# Nanobody mutations at the interface with a single-stranded DNA-binding protein

The target is a single-stranded DNA-binding protein from Alphaproteobacteria.

Target sequence: MIDNATFQIIGRIGNINTSDKVTRISLATDRPVKGEQDNWTTKTNWLSVTVFNEALRKRLKNSKVGKKGNKLIVQGSLQENNYEKNGETIYTTNLVAQDFDVIAFTSDSK

Starting nanobody, numbered sequentially: QVQLQESGGGLVQAGGSLRLSCAASGNTDSFYLMGWYRQAPGKEREFVAAINIFGGTVYADSVKGRFTISRDNAKNTVYLQMNSLKPEDTAVYYCASVSKGYWGQGTQVTVSS

Co-folded model of the target and the binder:
């Protein structure tokens, strides 16, 4: 099957929030934004990546891996995540991790 | 339970090319991302390139345009084509899955001026 809805994110770990069956990683990605008078500045996008896979969640519990400021590469799938609120369907998309790796440790890493 | 074996290093003059290979064997149940890292004498290991299972790539700025990462999923092998080599590319090159703690033994690349 050639159908494909995948993503790749390179960003820095902000928060990691773990519940019983799911972990969510906030990743900061910087993008250039053209300002006034042709000046360029940076805007930070915060993207939430959802992790269901237990092996990945276990790797994130390693304090050297799941450390705020580490730069990750994440590969995953885009998945529908619609829900009902006040009788209305809210259409959302989940960024679901399939794998990740650390491509740079924060400056206070060993 | 994954073993990583690098090959293809050697001595080359500046401007030359080398092709590194990394064969993965064992239990490769999450072989979606593989990366190349390098460590020059007296320096920390640094990221070089990574490739996902669909062929998406990312490169460190210092190698972009000169290095090409590729993969053969049937062989569980990742390649690094290194062109226009410079003396500052001299390092031990590792293939790795850092988050899993898997590293190859490394292959030496030496670029003479």
């Amino acid at each position: 099957m050639i159908d494909n809805a995948t993503f790749q994110i390179i960003g820095r770990i902000g928060n990691i929030n773990t519940s019983d069956k799911v972990t969510r990683i906030s990743l900061a990605t910087d993008r250039p934004v053209k300002g006034e008078q042709d000046n360029w500045t940076t805007k930070t996008n915060w993207l939430s990546v959802t992790v269901f896979n237990e092996a990945l969640r276990k790797r994130l519990k390693n304090s050297k891996v799941g450390k705020k400021g580490n730069k990750l590469i994440v590969q995953g799938s885009l998945q529908e995540n619609n829900y009902e609120k006040n009788g209305e369907t809210i259409y959302t998309t989940n960024l679901v991790a399939q794998d990740f790796d650390v491509i740079a440790f924060t400056s206070d890493s060993k | 339970q994954v073993q990583l074996q690098e090959s293809g290093g050697g001595l080359v003059q500046a401007g030359g090319s080398l092709r590194l290979s990394c064969a993965a064997s064992g239990n490769t149940d999450s072989f979606y991302l593989m990366g190349w890292y390098r460590q020059a004498p007296g320096k920390e290991r640094e990221f070089v390139a990574a490739i996902n299972i669909f062929g998406g790539t990312v490169y460190a700025d210092s190698v972009k345009g000169r290095f090409t990462i590729s993969r053969d999923n049937a062989k569980n092998t990742v390649y690094l084509q290194m062109n226009s080599l410079k003396p500052e590319d001299t390092a031990v090159y590792y293939c790795a899955s850092v988050s899993k703690g898997y590293w190859g033994q490394g292959t030496q690349v030496t670029v003479s001026s």

All structures and binding outcomes described here are computed predictions, not measurements.

## CDR3 and the neighboring loops

Trial 1 mutates the nanobody's valine 98 to tyrosine. This CDR3 valine rests against target Phe105 and forms a backbone hydrogen bond with target Asp101. The variant greatly underperforms the starting design in silico, and the start remains the current lead. No reliable binding pose emerges, perhaps because the ring is too bulky here.

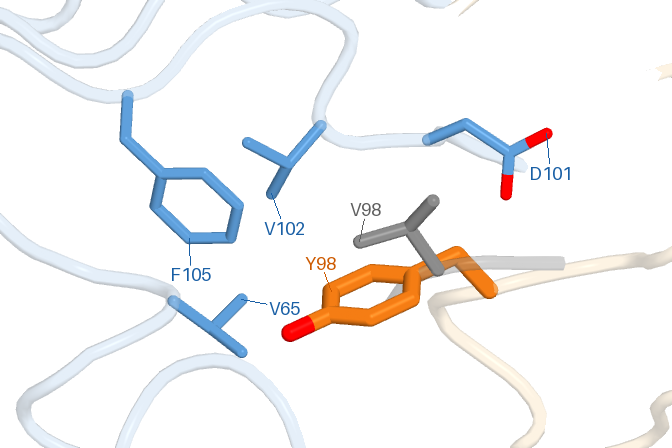
Valine 98 to tyrosine near target Asp101 and Phe105, with the old side chain gray, the new one orange and target residues blue. In every panel, a dashed line is a polar contact in that particular model; the text follows the consensus of the predictions, so the two can differ.

Trial 2 pairs tyrosine 32 to arginine in CDR1 with asparagine 52 to tyrosine in CDR2. Tyr32 lies against target Gln98 and Asp99, while Asn52 hydrogen-bonds to target Gln8 and touches Gln75. The pair underperforms by a wide margin, with no dependable placement. Losing the Gln8 bond may contribute, but the two effects cannot be separated.

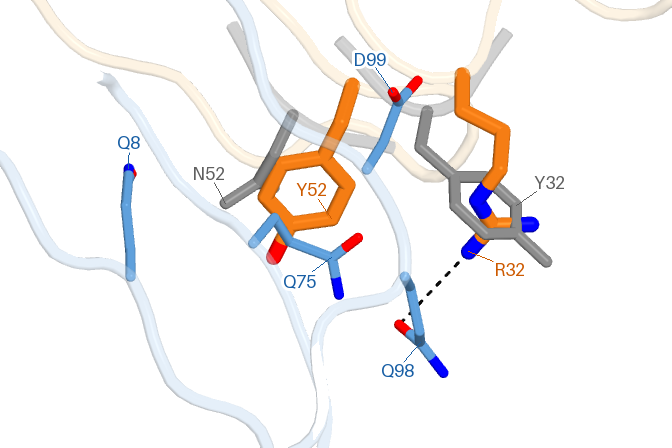
Tyrosine 32 to arginine and asparagine 52 to tyrosine, with target Gln8, Gln75, Gln98 and Asp99.

Trial 3 combines phenylalanine 54 to leucine with serine 99 to lysine. Phe54 contacts target Thr6 and Gln75, and Ser99 hydrogen-bonds to target Arg59, Asp101 and the Phe100 backbone. This variant also underperforms severely, and its pose is uncertain. A long, positive lysine plausibly fits badly beside Arg59, although neither mutation is tested alone.

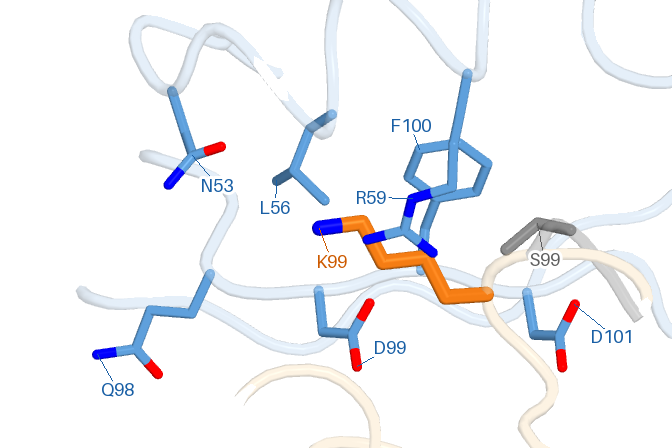
Serine 99 to lysine, overlaid on the earlier pose, with target Arg59, Phe100 and Asp101.

## CDR3 facing target Asp101

Trial 4 introduces alanine 96 to histidine and valine 98 to arginine. Ala96 only grazes target Asp101, while Val98 holds its contacts with Asp101 and Phe105. The result is marked underperformance in silico, without a credible pose. Both replacements are larger, so either could crowd the loop.

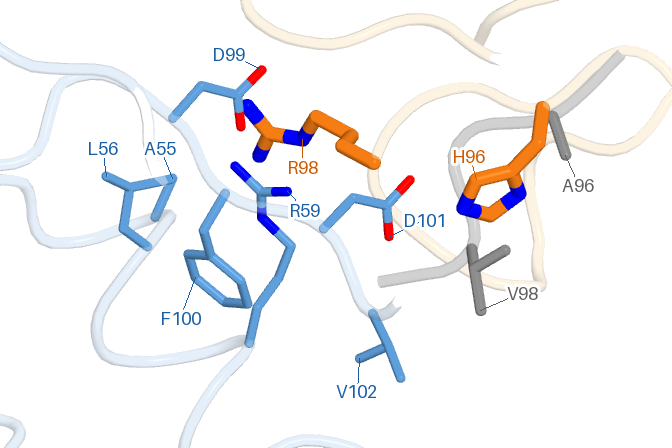
Alanine 96 to histidine and valine 98 to arginine, overlaid on the earlier pose, with target Arg59, Asp101 and Val102.

Trial 5 makes a single mutation at that lightly touching position, alanine 96 to lysine. It greatly underperforms the current lead and yields no trustworthy complex. A positive charge might have complemented target Asp101, but there may be no room for the long chain.

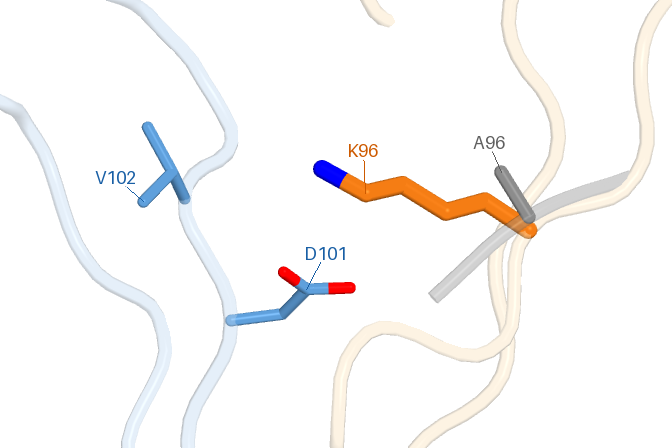
Alanine 96 to lysine, overlaid on the earlier pose, with target Asp101 and Val102.

Trial 6 offers target Asp101 a neutral neighbor, alanine 96 to glutamine. Again the variant underperforms heavily and cannot be placed with confidence. Since charged and neutral replacements fare alike, size is the likelier problem.

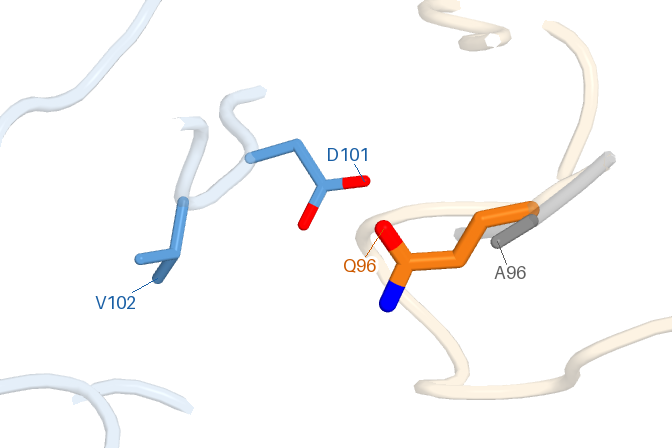
Alanine 96 to glutamine, overlaid on the earlier pose, with target Asp101 and Val102.

## CDR2 facing target Gln8, with CDR3

Trial 7 tests asparagine 52 to threonine and glycine 56 to serine. Asn52 bonds to target Gln8, which Gly56 just brushes. The pair underperforms in silico, clearly though less drastically, and its pose is unresolved. Threonine may be too short to reach Gln8, or the loop may need glycine's flexibility.

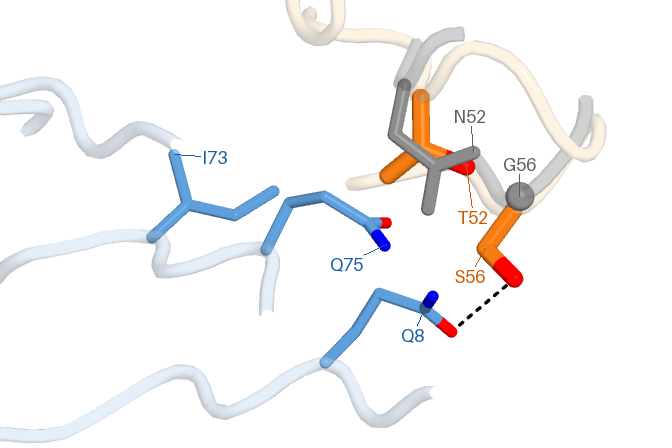
Asparagine 52 to threonine and glycine 56 to serine, with target Gln8, Ile73 and Gln75.

Trial 8 joins asparagine 52 to aspartate with serine 97 to isoleucine. Asn52 engages target Gln8 and Gln75, whereas Ser97 has only marginal contact with target Arg59 and Asp101. The variant outperforms the starting design and becomes the current lead.

Asp52, shaped much like asparagine, preserves both contacts, and Ile97 skims Asp101. The nanobody's Ser99 gains contact with target Val65 but loses its bond to the Phe100 backbone. CDR3 may be seated differently, though neither mutation can be credited alone.

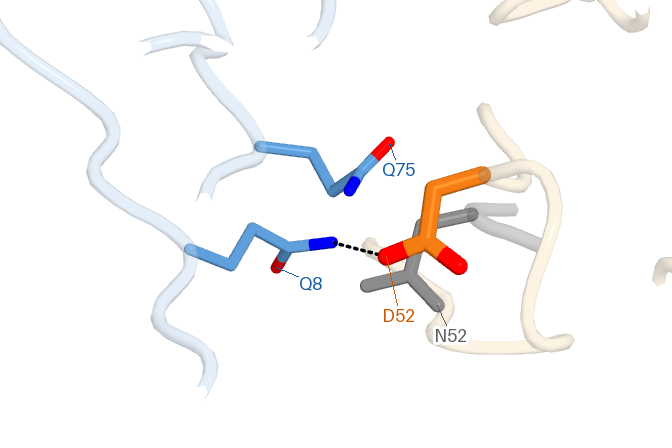
Asparagine 52 to aspartate, with target Gln8 and Gln75.

Trial 9 changes serine 99 to proline. In the current lead, this serine hydrogen-bonds to target Arg59 and Asp101 and nestles against Val65 and Phe100. The mutation causes severe underperformance, leaving no reliable pose. Proline lacks both a hydroxyl and a backbone NH, so it probably dismantles this bonding network.

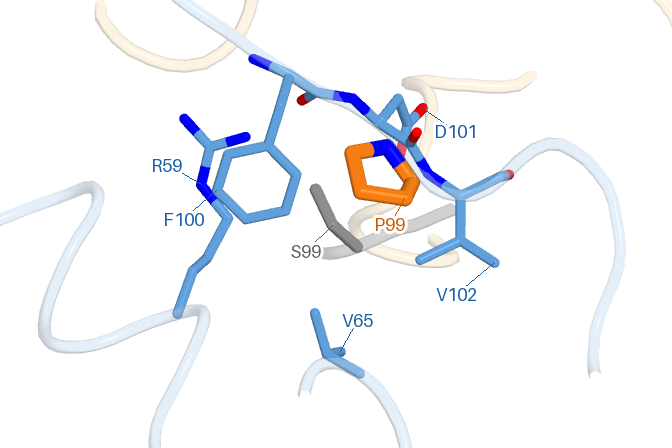
Serine 99 to proline, overlaid on the earlier pose, with target Arg59, Val65, Phe100 and Asp101.

## CDR1 facing target Asp99, with the other loops

Trial 10 applies tyrosine 32 to asparagine and threonine 57 to proline. In the current lead, these residues make only glancing contact with target Asp99 and Gln8, respectively. Together the mutations outperform it in silico, and both are carried forward. Asn32 now sits against Asp99, while Pro57 stays peripheral. A closer polar fit or a stiffer CDR2 could be responsible.

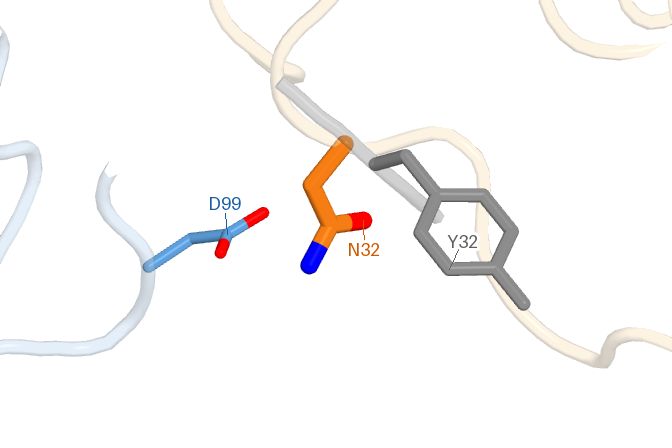
Tyrosine 32 to asparagine, with target Asp99.

Trial 11 mutates leucine 33 to isoleucine. Leu33 lies against target Ile73, Asp99 and Phe100, with a backbone hydrogen bond to Asp99. The variant outperforms the current lead and replaces it.

Ile33 keeps those contacts and adds target Asp101. In CDR2, Ile53 gains a backbone hydrogen bond to target Gln75, while Val58 loses contact with target Ile73. Branching nearer the backbone may fit this partly hydrophobic surface better.

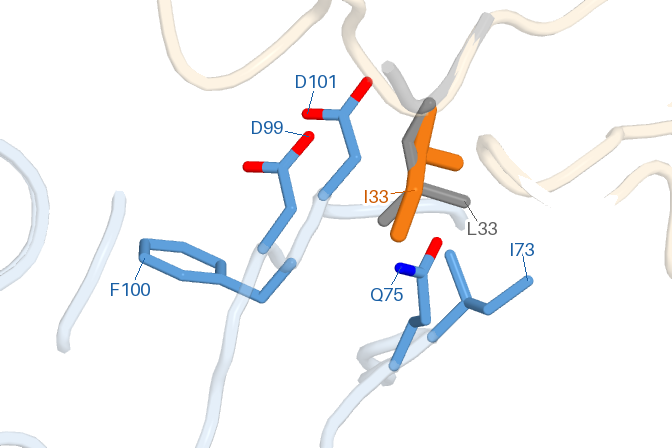
Leucine 33 to isoleucine, with target Ile73, Asp99, Phe100 and Asp101.

Trial 12 makes two mutations, isoleucine 33 to serine and isoleucine 97 to serine. Ile33 covers the patch around target Ile73 and Phe100, while Ile97 hardly reaches target Asp101. The variant underperforms sharply in silico, with no convincing pose. Lost hydrophobic packing at position 33 is a plausible cause, but position 97 may share responsibility.

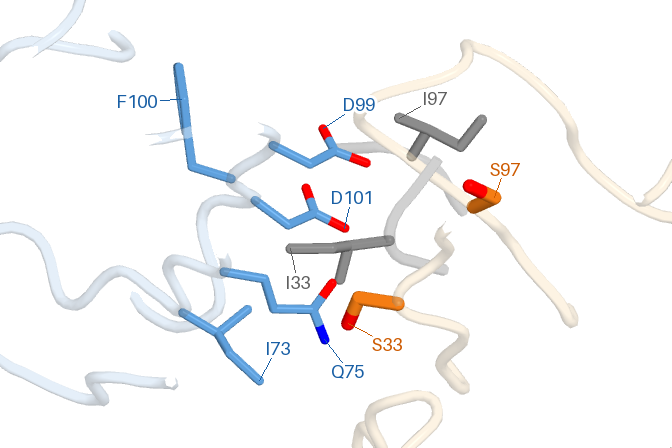
Isoleucines 33 and 97 to serine, with target Ile73, Phe100 and Asp101.

## CDR3 and CDR2 along the target's strands

Trial 13 alters only that faint contact with target Asp101, through isoleucine 97 to threonine. It underperforms the current lead by a large margin.

Thr97 touches the target just as lightly, so its own contacts do not explain the drop. Elsewhere, the nanobody's Asn32 gains hydrogen bonds and Ile33 reaches target Val74, but Ile53 loses its bond to target Gln75 and Val98 leaves target Val102. Isoleucine may help by supporting the loop's shape.

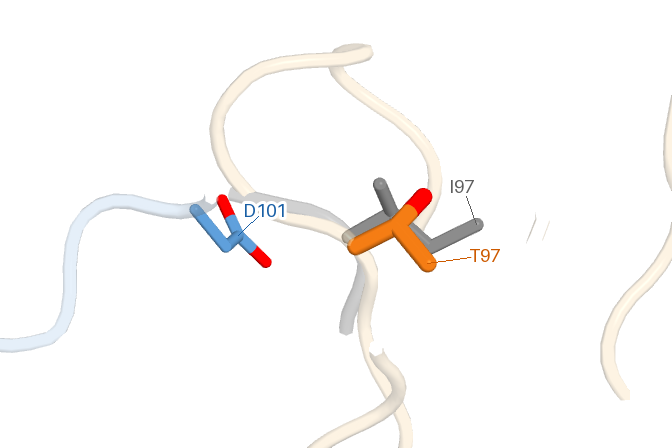
Isoleucine 97 to threonine, with target Asp101.

Trial 14 changes aspartate 52 to tyrosine, replacing a residue that bonds to target Gln8 and touches Gln75. In silico, the variant greatly underperforms. Tyr52 still touches Gln75 but bonds to target Gln98 instead of Gln8, and neighboring Ile53 loses its bond to Gln75. The large ring probably displaces CDR2, which modest gains at nanobody Asn32 and Val58 do not offset.

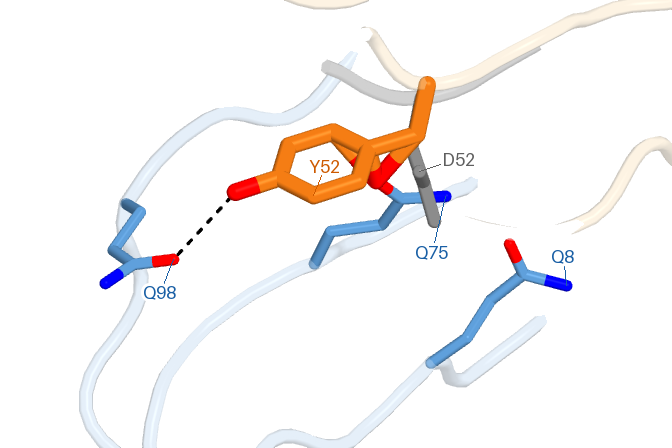
Aspartate 52 to tyrosine, with target Gln8, Gln75 and Gln98.

Trial 15 mutates phenylalanine 54 to valine, removing a ring that rests on target Thr6 and Gln75. The variant roughly matches the current lead, which is retained. Val54 makes no persistent contact with the target, suggesting that the ring adds little to predicted binding.

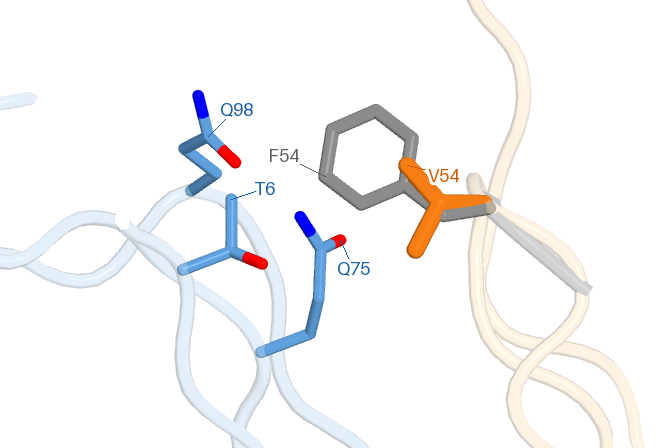
Phenylalanine 54 to valine, with target Thr6, Gln75 and Gln98.

Trial 16 tests valine 98 to alanine. Val98 now contacts target Val102 and Phe105, besides its backbone bond to Asp101. The variant plainly underperforms in silico and is set aside.

Ala98 keeps the backbone bond but loses both hydrophobic contacts. The nanobody's Ile53 again loses its bond to target Gln75, while Asn32 and Ile33 gain contacts. Alanine appears too small for a site where tyrosine seems too large.

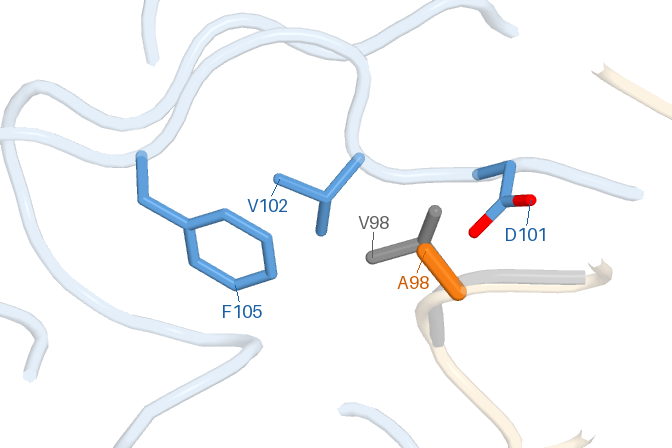
Valine 98 to alanine, with target Asp101, Val102 and Phe105.

## The whole interface

The best design comes from trial 11 and carries Asn32, Ile33, Asp52, Pro57 and Ile97. It greatly outperforms the starting nanobody in silico, and its interface is predicted with confidence.

Final sequence: QVQLQESGGGLVQAGGSLRLSCAASGNTDSFNIMGWYRQAPGKEREFVAAIDIFGGPVYADSVKGRFTISRDNAKNTVYLQMNSLKPEDTAVYYCAIVSKGYWGQGTQVTVSS

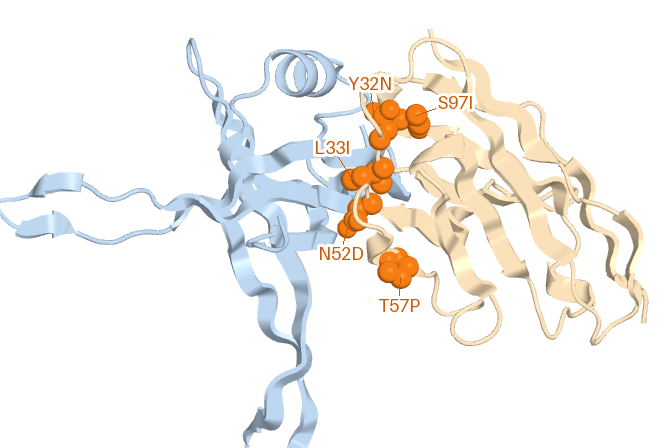
The final complex, with the target pale blue, the nanobody pale orange and side chains that differ from the start as orange spheres.

The predictions favor a binder that hydrogen-bonds along the target strand from Asp99 to Val102, through nanobody positions 33, 98 and 99 and framework Tyr37. Compact, branched hydrophobic side chains suit the flanking surfaces: isoleucine at 33 against target Ile73 and Phe100, and valine at 98 against target Val102 and Phe105. Nanobody Phe47 and Val58, never varied, cover target Ile103 and Ile10.

Short polar side chains are favored at 52, where aspartate or asparagine bonds to target Gln8, and at 99, where serine bridges target Arg59 and Asp101. Position 96 is best kept small and 97 as isoleucine, although both scarcely touch the target, while 54 tolerates valine. The predictions disfavor longer side chains at 96, tyrosine at 52 or 98, alanine at 98, threonine at 97 and proline at 99.